# A nanobody interface on an XRE family transcriptional regulator

## The target and its site

The target is an XRE family transcriptional regulator from Eubacteriales, or possibly one domain of it, and the binder is a nanobody (VHH). All structures and effects on binding described here are computed, not measured.

Target sequence: MNSDYDIESTEHLLQELKKIKLNPKALHAFQEQYTPHHSFQSLSDYLNYYIAEHPNLETRKICIDANITPSYGNQIFNGTKKRPGKYKLIPICIAMGMSLTETNRALRLAEAAELDPRNKQDMALIICINEKVRTTYEVNEFLTAAELPPLE

Starting nanobody: EVQLQASGGGFVQPGGSLRLSCAASGSISSLYAVGWFRQAPGKEREFVSAIRIKYGEKSYYADSVKGRFTISRDNSKNTVYLQMNSLRAEDTATYYCAPRGGGGQYDDDRYWGQGTQVTVSS

Backbone model:
Amino acid sequence: MNSDYDIESTEHLLQELKKIKLNPKALHAFQEQYTPHHSFQSLSDYLNYYIAEHPNLETRKICIDANITPSYGNQIFNGTKKRPGKYKLIPICIAMGMSLTETNRALRLAEAAELDPRNKQDMALIICINEKVRTTYEVNEFLTAAELPPLE
Amino acid sequence: EVQLQASGGGFVQPGGSLRLSCAASGSISSLYAVGWFRQAPGKEREFVSAIRIKYGEKSYYADSVKGRFTISRDNSKNTVYLQMNSLRAEDTATYYCAPRGGGGQYDDDRYWGQGTQVTVSS
């Protein structure tokens, strides 16, 4: 049973789409069964859904742990800032306790590049995510010890 | 900005029940979620329960209150309720309700408000 695979992933959707023939009727039938409650259209909708799913998260603490100002965080969570930079968004995702998959989904919704496991700095960030590091302070301690640039 | 106000606290004997209310100044349907928290003297504020409003309604409970507390909302009254049954002395605290998600949380006093006192004692 794929209990940890209860949300439609890009890979799962691509496999299902391989089964659909070049036929408008087949496409429309698939679209009607596709449930949009897990298909977010904006970064802010996704982040706020995640906060609602994790009742111990607080936006004030997220901003503190991510080392961002309340004003900047407010712009992201209310949807005013739609495309924060990759390395501005990653600390927020880390402070929220997101997995690598969840972080990359946030990056895609912000129209930013995903974490690249062939990039030396991104390798370190992926390790931080997998090790459940929660604060930018801890991330920057690891980056500095590994002789990599800290997140600003 | 939607303001939330907790009320309905009081004195109750162990095993008794109370219903707390969280009334909204604006449309509660505009919120992502509403959470209940509590703080006893000398202790950290802790999560009690939450109700997700956007993206489908779902209820959440701390392990210490599961099976005894029920969160609900009434859209016609623009209010979230916390029904507390089988109350214990350990439930004695000031209870707060607060919005979950979105932006605009800068001031602890404004965000938490006054709360409402629940005292469970013989």
């Amino acid at each position: 049973m794929n209990s940890d695979y209860d949300i439609e992933s890009t890979e799962h959707l691509l496999q299902e789409l391989k089964k659909i023939k070049l036929n408008p009727k087949a496409l429309h039938a698939f679209q009607e069964q596709y449930t949009p409650h897990h298909s977010f259209q904006s970064l802010s909708d996704y982040l706020n859904y995640y906060i609602a799913e994790h009742p111990n998260l607080e936006t004030r603490k997220i901003c503190i742990d991510a080392n961002i100002t309340p004003s900047y965080g407010n712009q992201i969570f209310n949807g005013t800032k739609k495309r924060p930079g990759k390395y501005k968004l990653i600390p927020i995702c880390i402070a929220m306790g997101m997995s690598l998959t969840e972080t990359n989904r946030a990056l895609r919704l912000a129209e930013a590049a995903e974490l690249d496991p062939r990039n030396k700095q991104d390798m370190a960030l992926i390790i931080c995510i997998n090790e459940k590091v929660r604060t930018t302070y801890e991330v920057n301690e690891f980056l500095t010890a590994a002789e990599l640039p800290p997140l600003e | 900005e939607v303001q939330l106000q907790a009320s309905g606290g009081g004195f109750v004997q162990p095993g008794g029940s109370l219903r707390l209310s969280c009334a909204a100044s604006g449309s509660i349907s505009s919120l992502y979620a509403v959470g209940w928290f509590r703080q006893a003297p000398g202790k950290e504020r802790e999560f009690v329960s939450a109700i997700r409003i956007k993206y489908g309604e779902k209820s959440y409970y701390a392990d210490s209150v599961k099976g005894r507390f029920t969160i609900s909302r009434d859209n016609s009254k623009n209010t979230v309720y916390l029904q507390m049954n089988s109350l214990r002395a350990e439930d004695t605290a000031t209870y707060y309700c607060a919005p979950r998600g979105g932006g605009g949380q800068y001031d602890d006093d404004r965000y938490w408000g006054q709360g409402t006192q629940v005292t469970v004692s013989s």

Residues are numbered sequentially along each chain, not by an antibody convention. The site is largely helical. One stretch of the target presents D45, N48, Y49, A52 and E53, then leads through a loop at H54 to E58 into a second surface formed by T59, R60, P70 and N74.

In the starting model, the nanobody's CDR1 and CDR2 face the first stretch, framework residues F47 and Y60 lie against target P55, and CDR3 reaches from target N48 across the loop to the second surface. Each design is made from the best design so far, initially the starting nanobody.

## The CDR3 loop

Relative to the starting design, G102R is predicted to weaken the association with the target greatly. Binder G102 hydrogen-bonds to target N48 through its backbone, and with arginine there the complex cannot be modelled reliably. The loop may pass too close to the target to admit a side chain, or may need a conformation that only glycine adopts easily.

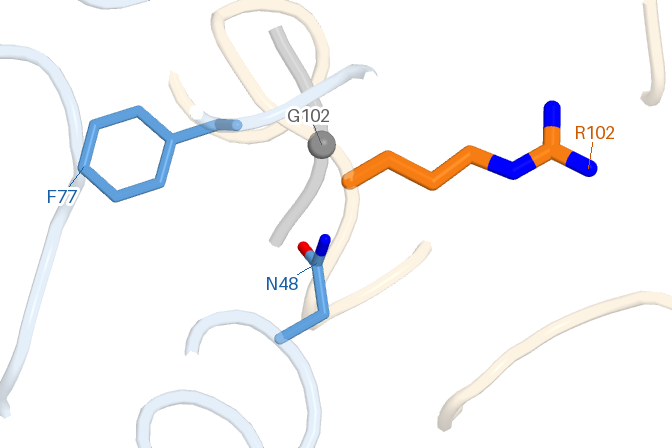
G102R beside target N48 and F77, with the old side chain in gray, the new one in orange and target residues in blue. Here and below, any dashes link polar atoms that lie close in one sampled model; the text goes by what most predictions agree on, which may be fewer bonds.

For the D108R variant, the predicted affinity declines. Binder D108 forms a salt bridge with target R60, whereas the arginine only grazes it, and binder Y106 loses its packing on target P70. Bringing like charges together plausibly disturbs this end of the loop.

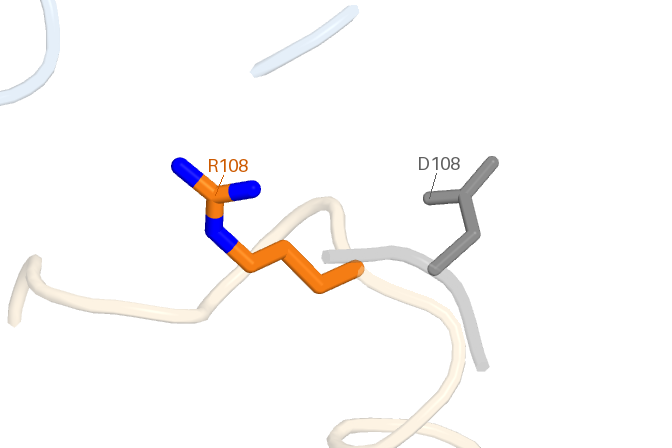
D108R, with the earlier binder laid onto the new pose.

Against the target, the G101W variant performs worse in the prediction than the starting design. Binder G101 lies only in glancing contact with target N48 and I51, which might suggest a space to fill. Tryptophan yields no trustworthy pose, however, so the glycine may matter more for the shape of the loop than for its contacts.

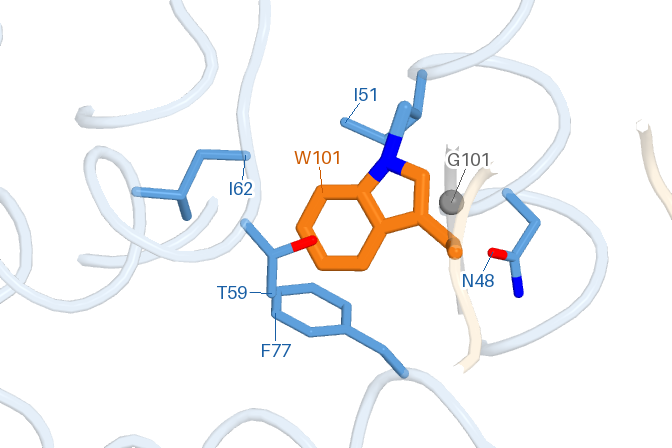
G101W with target N48, I51, T59, I62 and F77.

The pair R100M/Y106V weakens the computed association. Binder R100 normally hydrogen-bonds to the backbone of target H54, P55 and L57, while binder Y106 rests on target P70 and N74. Methionine cannot donate such bonds and valine has less reach than tyrosine, but the variant's placement is uncertain and neither substitution can be singled out.

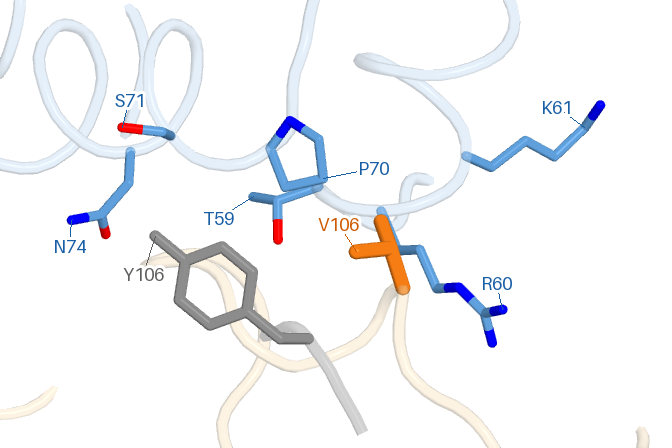
Y106V laid onto the earlier design's pose, near target T59, R60, P70 and N74.

## The surface around target N74

For the Y106L variant, the predicted affinity holds steady. Leucine keeps the tyrosine's packing on target P70 and N74 and extends it to T59, R60, C63 and G73. Binder Y32 also gains contact with target D45, and binder R100 a hydrogen bond to the backbone of target I51. The aromatic ring appears dispensable, yet the added contacts bring no net gain and Y106 is retained.

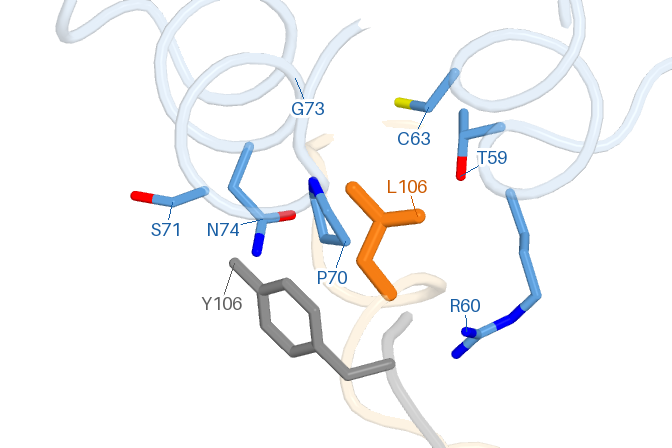
Y106L among target T59, R60, C63, P70, G73 and N74.

The G103L/Y106R variant is predicted to perform worse than the starting design. Leucine packs on target N78, which binder G103 only brushes, but the arginine at 106 finds no stable partner and the salt bridge from binder D108 to target R60 disappears. A positive charge may be poorly suited to the vicinity of target R60, although the two substitutions are not separated.

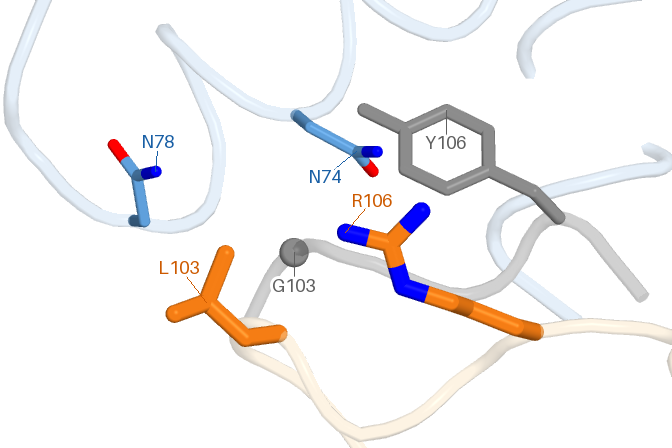
G103L/Y106R near target N74 and N78, with the earlier binder laid onto the new pose.

G103D also weakens the modelled association. The glycine sits at the edge of target N74, F77 and N78, and aspartate makes no lasting contact in its place. Binder R100 gains a bond to the backbone of target I51, while binder D108 loses its salt bridge. A carboxylate without a partner may be costly here.

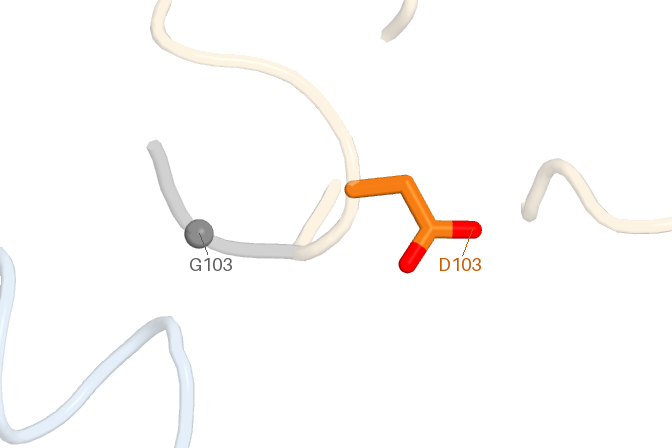
G103D, with the earlier binder laid onto the new pose.

## CDR3 between target N48 and P70

For the G102M/Q105D variant, the predicted affinity falls sharply. The substitutions replace the glycine bonded to target N48 and the glutamine packed on target R60, and no dependable pose results. The outcome resembles that of G102R, though the aspartate may contribute.

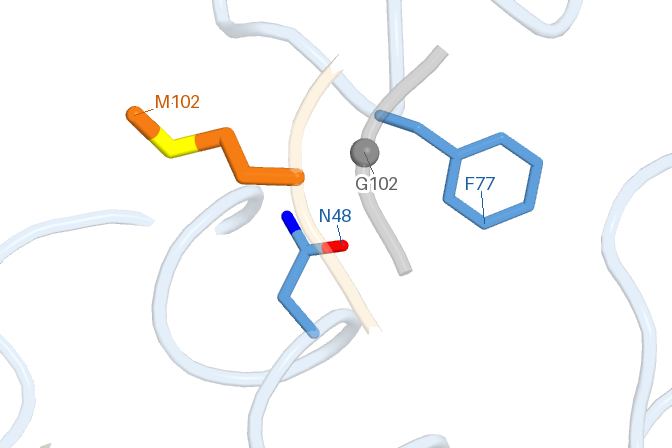
G102M with target N48 and F77.

The G101V variant performs far worse in the prediction than the starting design. As with tryptophan, replacing the glycine near target N48 and I51 leaves the binding mode unresolved. Since the much smaller valine fares even worse, bulk alone is an unlikely explanation; branching next to the backbone may restrict the turn of the loop.

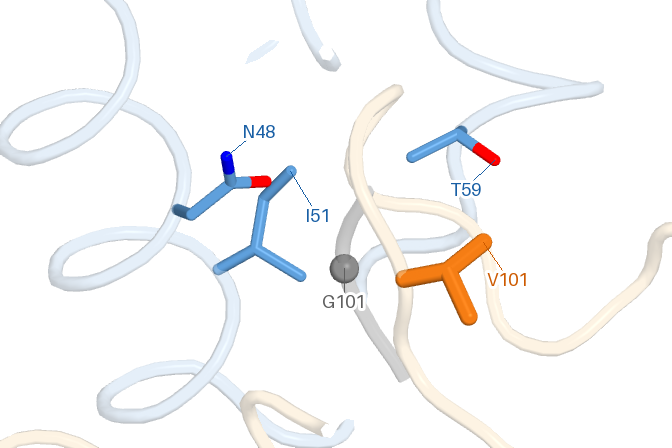
G101V laid onto the earlier design's pose, near target N48, I51 and T59.

Y32T/G102Y is predicted to weaken the association severely. Both original residues engage target N48, binder Y32 by packing and G102 through its backbone, and the variant cannot be placed with confidence. The threonine's share is unknown, but charged, aliphatic and aromatic replacements of G102 have now all accompanied large losses.

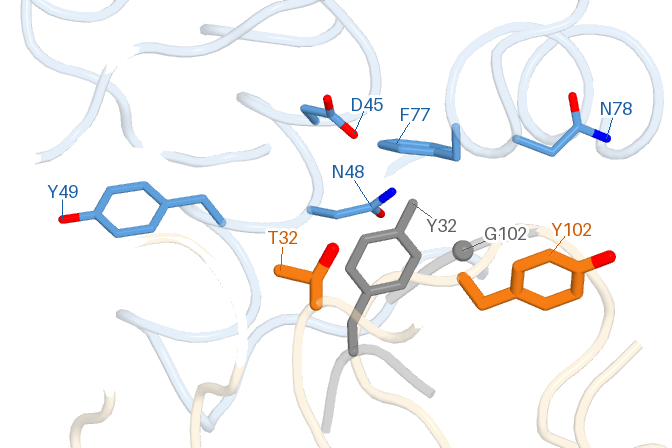
Y32T/G102Y with target D45, N48, Y49, F77 and N78.

For the Y106I variant, the expected affinity is essentially unchanged. Isoleucine packs on target T59, R60, G73 and N74, giving up the tyrosine's contact with P70. Binder Y32 gains packing on target D45, and binder D108 loses its salt bridge. As with leucine, a sizeable aliphatic side chain seems an adequate substitute, and the starting design remains the best so far.

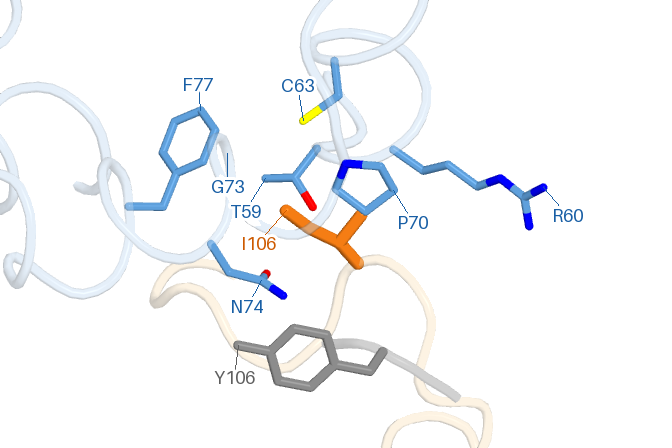
Y106I near target T59, R60, G73 and N74, with the earlier binder laid onto the new pose.

## Target A52 and E53, and the patch at C63

The R52I variant performs worse in the prediction than the starting design. In CDR2, arginine packs on target A52 and forms a salt bridge with target E53; isoleucine packs on target Y49 and A52 but cannot pair with the charge. Binder K54 gains a salt bridge to target D45, while binder R100 loses contacts with target H54 and P55, and binder Y106 with target P70. The cost may therefore be spread across the interface.

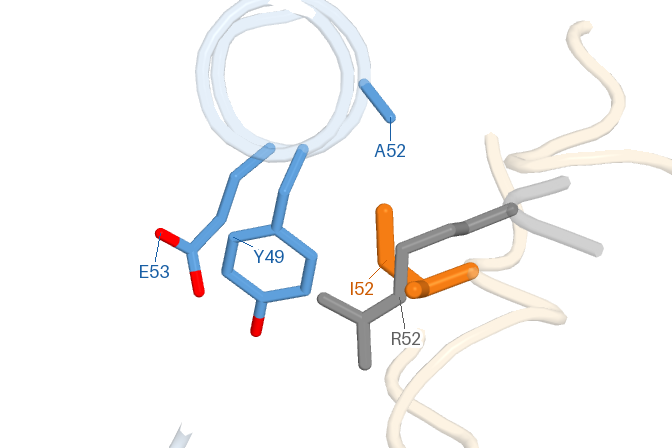
R52I with target Y49, A52 and E53.

Relative to the starting design, G104V strengthens the predicted association. Valine keeps the glycine's backbone hydrogen bond to target N74 and adds packing on target T59, R60, C63, G73 and N74, while the backbone of binder G103 gains a bond to target T59. A compact hydrophobic group probably fills space that glycine leaves open. The gain comes despite the loss of the binder's D108 salt bridge and its R100 bond to target H54. G104V is carried forward as the best design so far.

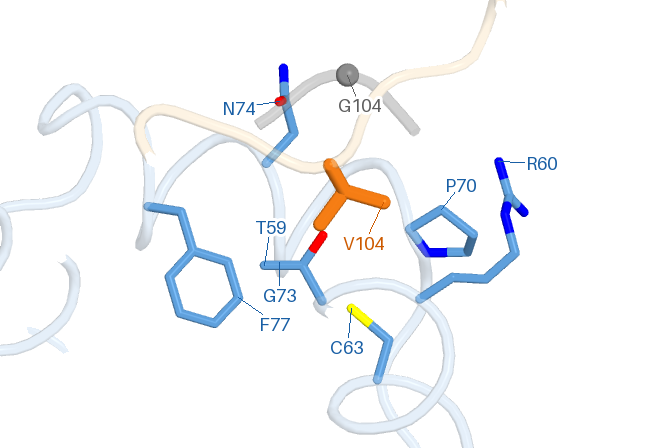
G104V among target T59, R60, C63, P70, G73, N74 and F77.

On this background, the predicted affinity of the R52Y variant holds steady. Tyrosine preserves the arginine's packing on target Y49 and A52, but not its hydrogen bond to Y49 or its salt bridge with E53, and binder Y55 loses contact with target Y49. The salt bridge thus seems replaceable, perhaps because a broad ring compensates better than isoleucine, though the backgrounds differ. Arginine is kept.

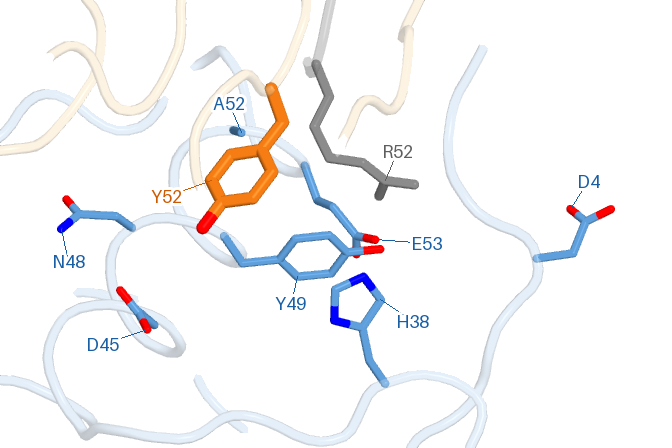
R52Y with nearby target residues, including D45, Y49, A52 and E53.

## The helix from target D45 to E53 and its flanking loops

The A33W/K58I variant is predicted to perform far worse than the best design so far. Where alanine only skims target A52, tryptophan packs on target A52 and P55 and bonds to the backbone of I51. Isoleucine forfeits the lysine's salt bridge to target E53. The nanobody shifts, bringing its D107 against target T59 and R60, while binder R52 loses target Y49 and binder Y55 loses target D45. The new contacts seem to come at the expense of the CDR2 fit, though either substitution could be responsible.

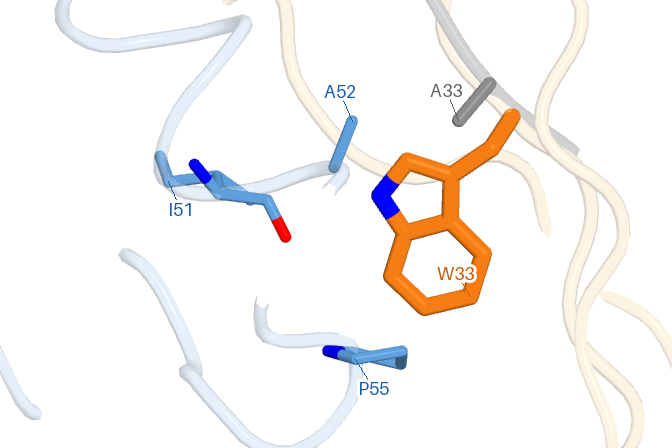
A33W with target I51, A52 and P55.

G101I greatly weakens the computed association relative to the best design so far. Isoleucine makes no persistent contact of its own. Although binder R100 gains packing on target I51, the backbone bonds from binder G102 to target N48 and from binder G103 to target T59 are lost. This supports the inference that G101 lets its neighbours take up their binding positions.

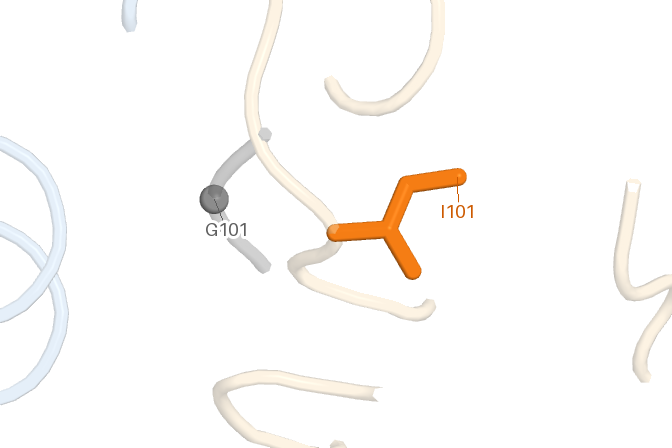
G101I, with the earlier binder laid onto the new pose.

For the K54E/R100H variant, the predicted affinity declines. Binder K54 forms a salt bridge with target D45 in the best design so far, and the like-charged glutamate finds no partner. Histidine at 100 packs on target I51 and P55 and keeps the bond to the P55 backbone, but loses the one to L57. Either loss could account for the decline.

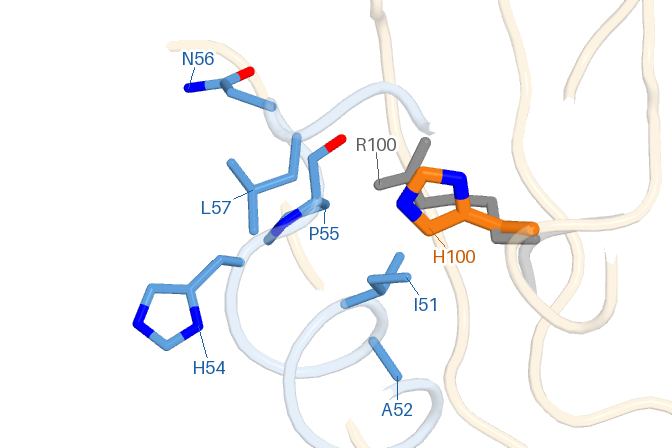
R100H with target I51, A52, H54, P55, N56 and L57.

The Y55F/G103R variant performs far better in the prediction than the best design so far. Phenylalanine retains the tyrosine's packing on target F40, D45 and Y49, gives up its hydrogen bond to D45, and gains a backbone bond to target H38. Arginine at 103 keeps the backbone bond to target T59, with no evident side-chain partner. Binder R100 regains its bond to target H54, and binder Y106 hydrogen-bonds to target N74. These modest changes do not fully explain so large a gain, and neither substitution is tested alone. Both are carried forward.

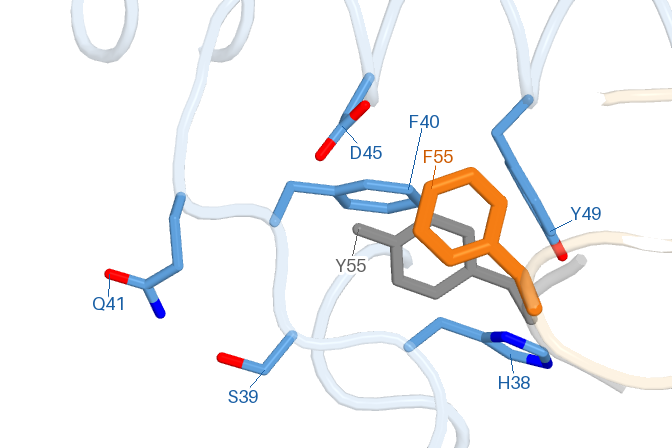
Y55F with target H38, S39, F40, Q41, D45 and Y49.

## What the target wants from a binder

The best design overall is Y55F/G103R/G104V, which has a confidently modelled interface and is predicted to bind far better than the starting nanobody.

Final sequence: EVQLQASGGGFVQPGGSLRLSCAASGSISSLYAVGWFRQAPGKEREFVSAIRIKFGEKSYYADSVKGRFTISRDNSKNTVYLQMNSLRAEDTATYYCAPRGGRVQYDDDRYWGQGTQVTVSS

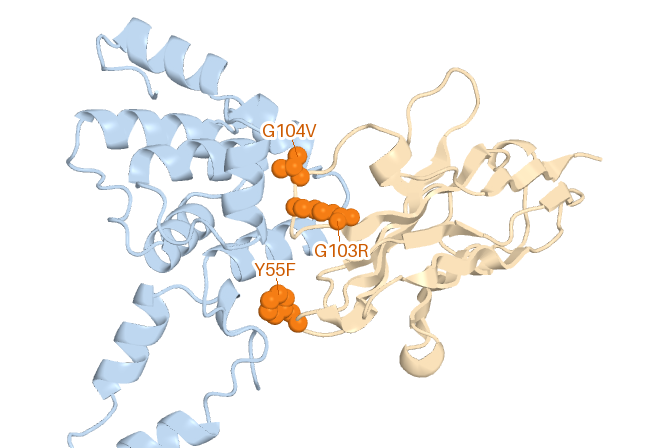
The final complex, with the target in pale blue, the binder in pale orange and the side chains that differ from the start as orange spheres.

Along the first helix, the predictions favor aromatic packing combined with positive charge. Binder Y32 and F55 cover target D45, N48, Y49 and F40, binder K54 pairs with target D45, and binder R52 and K58 pair with target E53, although tyrosine also serves at 52. Binder F47 and Y60 rest on target P55, and R100 supplies a long hydrogen-bond donor for the backbone around it.

In CDR3, the predictions favor glycine at 101 and 102 and a compact hydrophobic residue at 104, where valine against target C63, G73 and N74 gives the only gain traceable to a single substitution. Position 106 accepts tyrosine, leucine or isoleucine, and position 103 accommodates arginine, at least alongside F55 and V104.

They disfavor side chains at binder positions 101 and 102, isoleucine at 52, aspartate at 103 and arginine at 108, near target R60. On the weaker evidence of paired substitutions, it is also prudent to avoid bulk at 33, arginine at 106, and the removal of K54, K58 or R100.